The target was TATA-box-binding protein 2: MAEAAALEGSEPVDLTKHPSGIIPTLQNIVSTVNLDCKLDLKAIALQARNAEYNPKRFAAVIMRIREPKTTALIFASGKMVCTGAKSEQQSKLAARKYARIIQKLGFPAKFKDFKIQNIVASCDVKFPIRLEGLAYSHGAFSSYEPELFPGLIYRMRQPKIVLLIFVSGKIVLTGAKVREETYSAFENIYPVLTEFRKVQQ

The starting binder was a nanobody, numbered sequentially along its chain: EVQLVESGGGLVQPGGSLRLSCAASGFISDDDAMSWVRQAPGKGLEWVATIREPGNKIDYVDSVKGRFTISRDNAKKSLYLQMNSLRAEDTAVYYCAKHSILEGVRISRGQGTLVTVSS

The site lay across the target's β-strands and adjoining loops. The strands presented hydrophobic side chains such as L73, L164, F166 and V172 among polar ones such as Q27, N28 and K170, and the loops added F58 and the stretch from P146 to P150. All structures and effects on binding here were computed rather than measured, each outcome reflecting how a structure prediction model judged the interface.

## Variant 1: position 104

G104->Y, in CDR3, scored below the starting design, which served as the first reference. Tyrosine added bulk and restricted a flexible backbone, but neither binder was placed reliably on the target, so contacts could not explain the result.

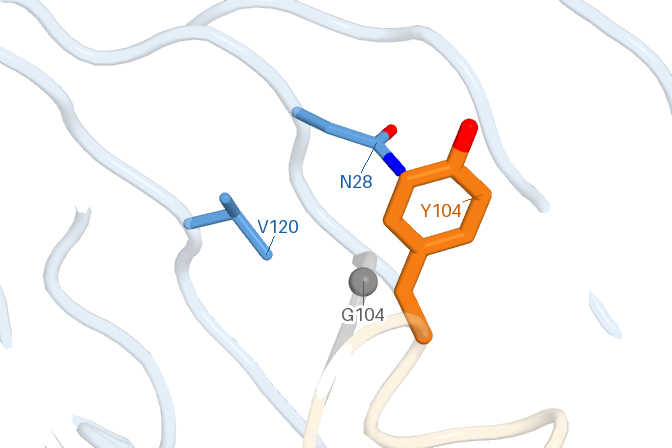
G104->Y near target N28 and V120, with the old binder overlaid on the new pose (old side chain gray, new orange, target residues blue). Here and below, any dashes link polar atoms that lie close in one sampled model; the text follows the consensus of the predictions, so the two can differ.

## Variant 2: position 102

Predicted affinity decreased with L102->R. A hydrophobic CDR3 side chain became charged, possibly at the cost of nonpolar contact, though the docking was too uncertain to tell.

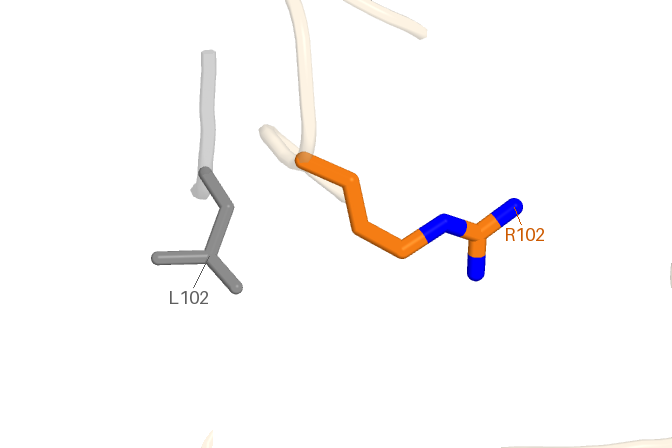
L102->R, with the old binder overlaid on the new pose and no target residue close enough to draw.

## Variant 3: positions 27, 35 and 54

F27->M + S35->G + P54->L was expected to be a weaker binder than the reference. CDR1 lost an aromatic ring and a hydroxyl, and CDR2 a rigid proline. The pose remained unsettled, and no single substitution could be blamed.

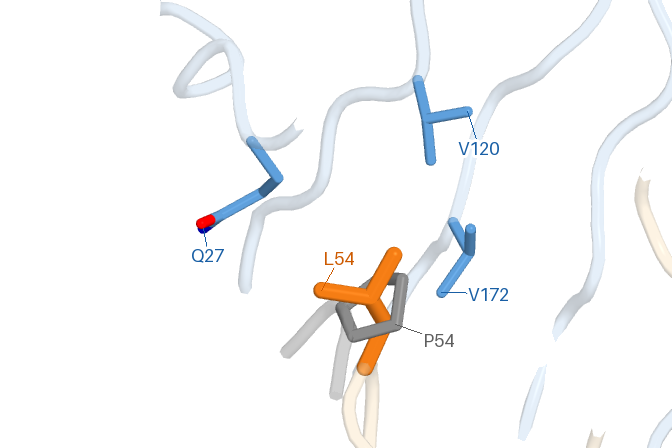
P54->L beside target Q27, V120 and V172.

## Variant 4: positions 27, 52 and 99

F27->N + R52->V + H99->W scored below the reference. It made CDR1 more polar, removed a CDR2 charge and enlarged a CDR3 ring, without yielding a dependable interface to interpret.

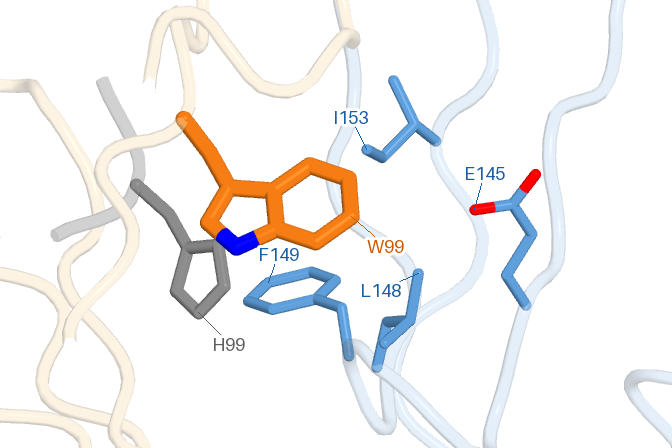
H99->W near target E145, L148, F149 and I153.

## Variant 5: positions 33, 101 and 102

With A33->G + I101->Y + L102->W, predicted affinity fell. Removing a CDR1 methyl group while putting large aromatics into CDR3 left the binding mode unresolved.

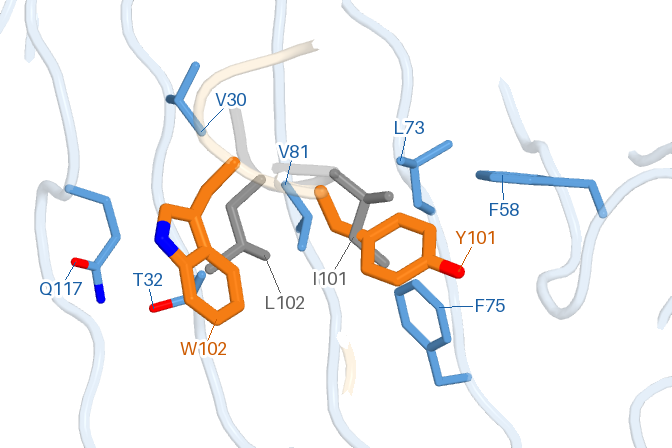
I101->Y + L102->W near target V30, F58, L73 and F75, with the old binder overlaid on the new pose.

## Variant 6: position 29

S29->N was expected to weaken binding. This CDR1 substitution exchanged a small hydroxyl for a larger amide, and there were no trustworthy contacts to show why that mattered.

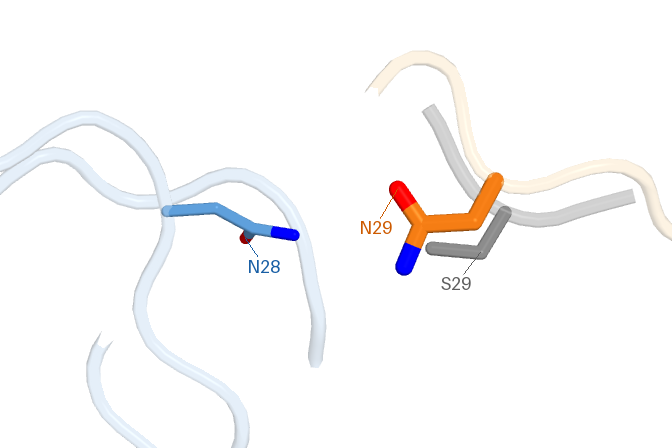
S29->N beside target N28.

## Variant 7: position 107

I107->M, in CDR3, also scored below the reference. Methionine kept the position hydrophobic but was more flexible than branched isoleucine. Placement on the target stayed uncertain, as did the cause.

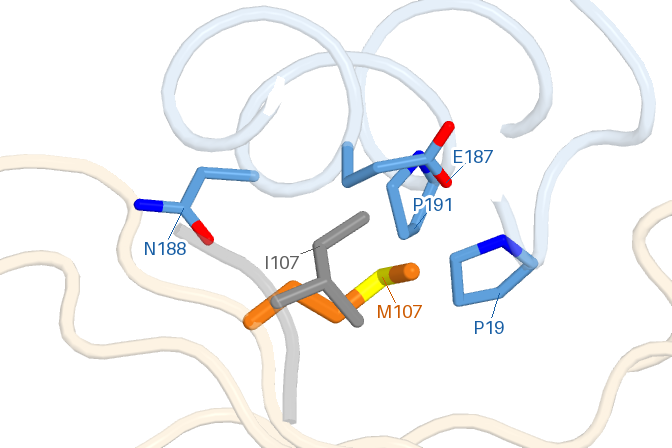
I107->M near target P19, E187, N188 and P191, with the old binder overlaid on the new pose.

## Variant 8: positions 27, 50 and 52

F27->L + T50->L + R52->K lowered predicted affinity. CDR1 lost a ring, while CDR2 became greasier and traded a guanidinium for an amine. No credible pose emerged to explain this, and the starting design remained the reference.

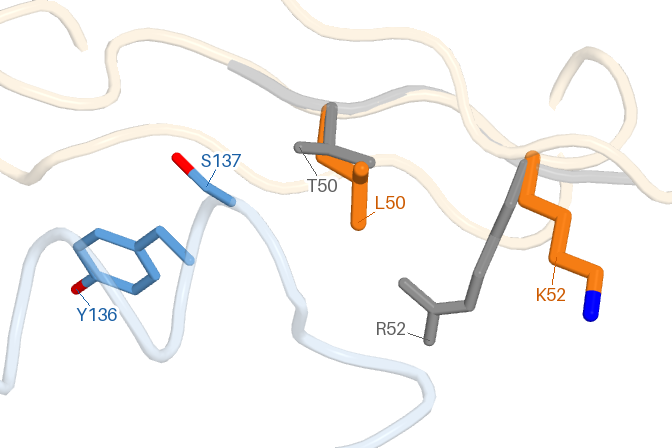
T50->L + R52->K near target Y136 and S137, with the old binder overlaid on the new pose.

## Variant 9: position 57

K57->I increased predicted affinity greatly. The nanobody now took up a defined pose, with I57 in CDR2 resting against target F166 and K170. A branched hydrocarbon suited both the phenyl ring and the aliphatic stem of that lysine, whereas the binder's original K57 might have been repelled by its charge. This variant became the reference.

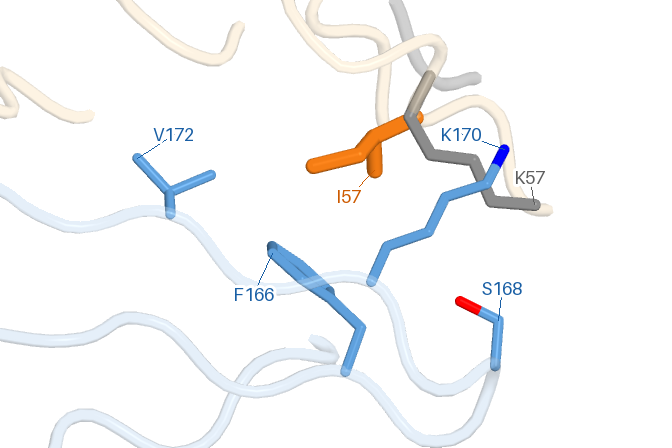
K57->I with target F166, S168, K170 and V172.

## Variant 10: position 55

G55->L scored far below the new reference. In CDR2, G55 had only grazed target Q27, S122 and K170. Leucine lay against target S122, C123 and K170 and made a backbone hydrogen bond to K170, while binder F27 gained contact with target T71 and T83. These added contacts did not explain the drop. Perhaps the loop needed a backbone conformation that glycine adopts more easily.

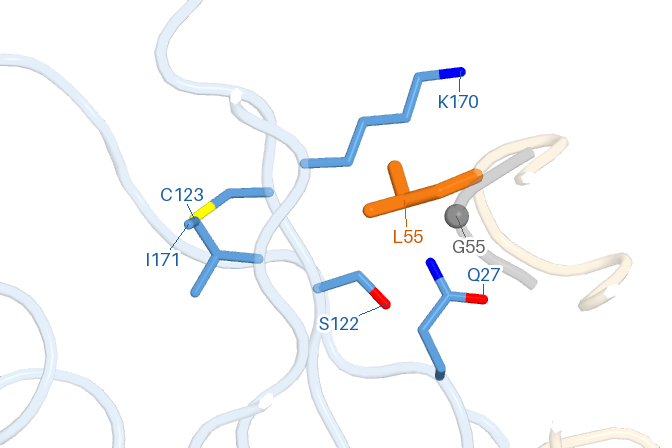
G55->L among target Q27, S122, C123 and K170.

## Variant 11: position 99

H99->R was expected to be a much weaker binder. The CDR3 histidine had leaned on target F149, and with arginine the nanobody no longer docked convincingly. A long, charged side chain was probably hard to accommodate against this hydrophobic loop.

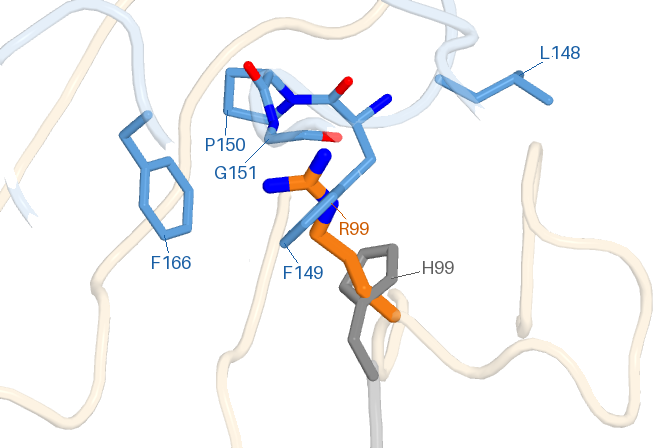
H99->R overlaid on the earlier pose, near target L148, F149, P150 and F166.

## Variant 12: position 33

Predicted affinity increased with A33->F. Alanine in CDR1 had reached only target F149, whereas phenylalanine kept that contact and extended to L164, F166 and V172, apparently filling space over a hydrophobic patch. Elsewhere, binder R52 gained a hydrogen bond to target Q27 and the G55 backbone gained one to target K170, while the G104 backbone lost its bond to target R155. The reference now carried F33 alongside I57.

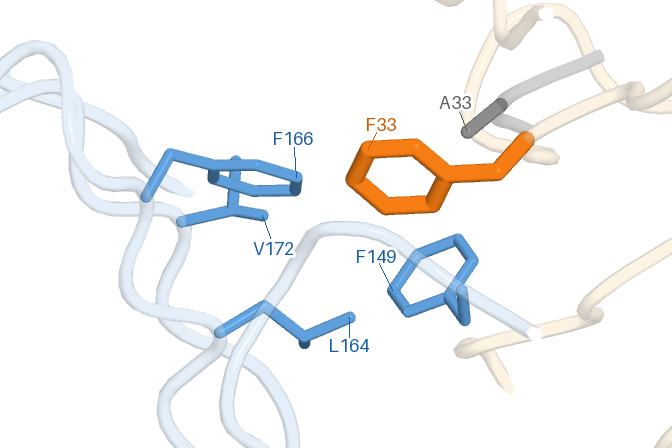
A33->F against target F149, L164, F166 and V172.

## Variant 13: position 33 again

F33->W scored far below that reference. Phenylalanine had fitted against target F149, L164, F166 and V172, but tryptophan left no reliable pose. The patch seemed to have a size limit, with alanine underfilling it and the indole too bulky or awkwardly shaped.

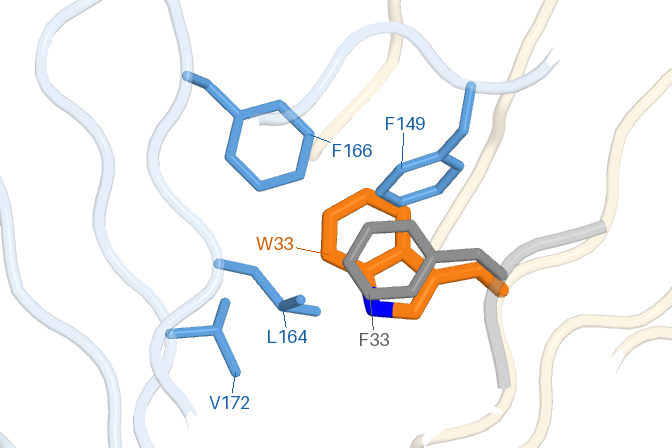
F33->W with target F149, L164, F166 and V172.

## Variant 14: position 52

R52->I decreased predicted affinity sharply. The CDR2 arginine had hydrogen-bonded to target Q27 and lain against V172, and without it the docking became uncertain. Isoleucine offered neither its reach nor its polar tip, both of which likely mattered. The earlier valine and lysine variants were consistent with this, though neither isolated the position.

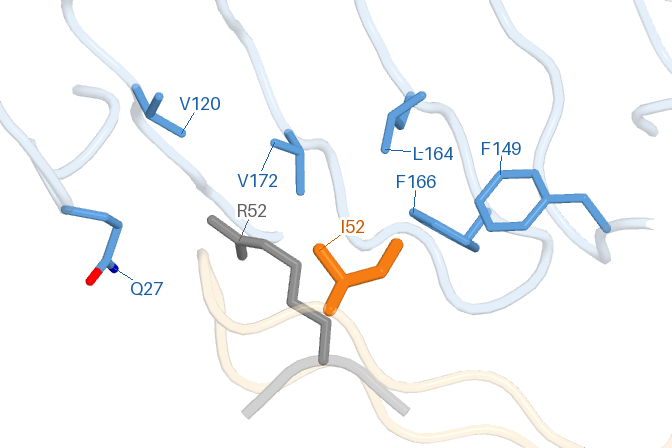
R52->I near target Q27, V120, F166 and V172.

## Variant 15: positions 99, 103 and 107

H99->L + E103->L + I107->Y was expected to be a stronger binder than the reference, and all three CDR3 substitutions were kept. L99 retained the histidine's contact with target F149. Position 103 made no persistent contact as either residue, and Y107 just brushed target L148, where isoleucine had had no stable partner. Binder framework residue V37 also gained contact with L148, and binder V105 shifted from target I153 to V162. A more hydrophobic surface beside target L148 and F149 may have helped, but the gain could not be assigned to any one substitution.

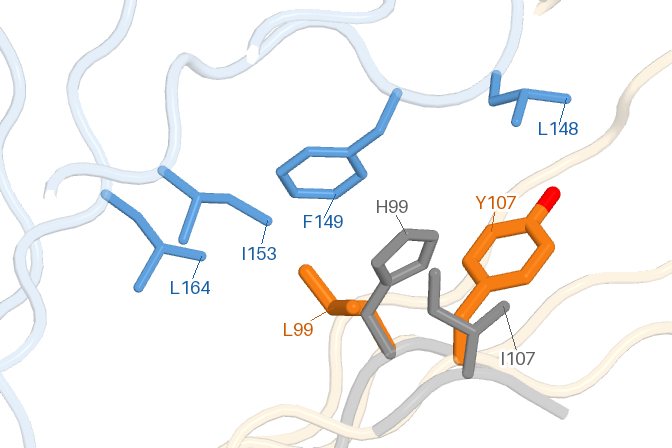
H99->L + I107->Y near target L148, F149, I153 and L164.

## The final design

The best design combined A33->F + K57->I + H99->L + E103->L + I107->Y. It scored far above the start and had a confidently modelled interface.

Its sequence was: EVQLVESGGGLVQPGGSLRLSCAASGFISDDDFMSWVRQAPGKGLEWVATIREPGNIIDYVDSVKGRFTISRDNAKKSLYLQMNSLRAEDTAVYYCAKLSILLGVRYSRGQGTLVTVSS

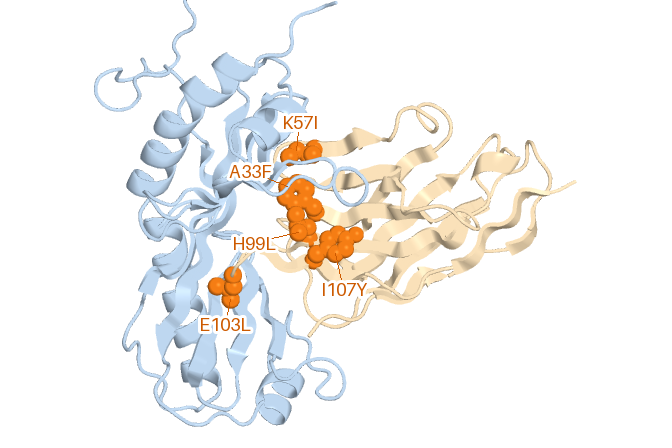
The whole final complex, with the target pale blue, the binder pale orange and side chains that differ from the start as orange spheres.

## What this target wanted from a binder

The predictions favored a hydrophobic center of well-fitted side chains. The clearest evidence was for an aliphatic residue at binder position 57, against target F166 and K170, and a phenyl ring at 33, over target F149, L164, F166 and V172. An uncharged, medium-sized residue appeared to suit position 99. In CDR2, they also favored keeping arginine at 52 and glycine at 55.

Other modelled contacts broadened the interface, though their individual worth was not established. Binder V37, L45 and W47 gathered around target L148, and W47 bonded backbone to backbone with target E147. Binder F27 covered target F58, T71 and L73. Binder I101 and L102 added nonpolar contact and backbone hydrogen bonds to target T174 and N118, respectively. Binder D31 hydrogen-bonded to target N28, and binder K77 formed a salt bridge with target E52.

The predictions argued against positive charge at binder positions 57, 99 and 102, tryptophan at 33, leucine at 55 and isoleucine at 52. Extra hydrophobic bulk seemed useful only where it fitted without sacrificing a polar contact or a loop's flexibility.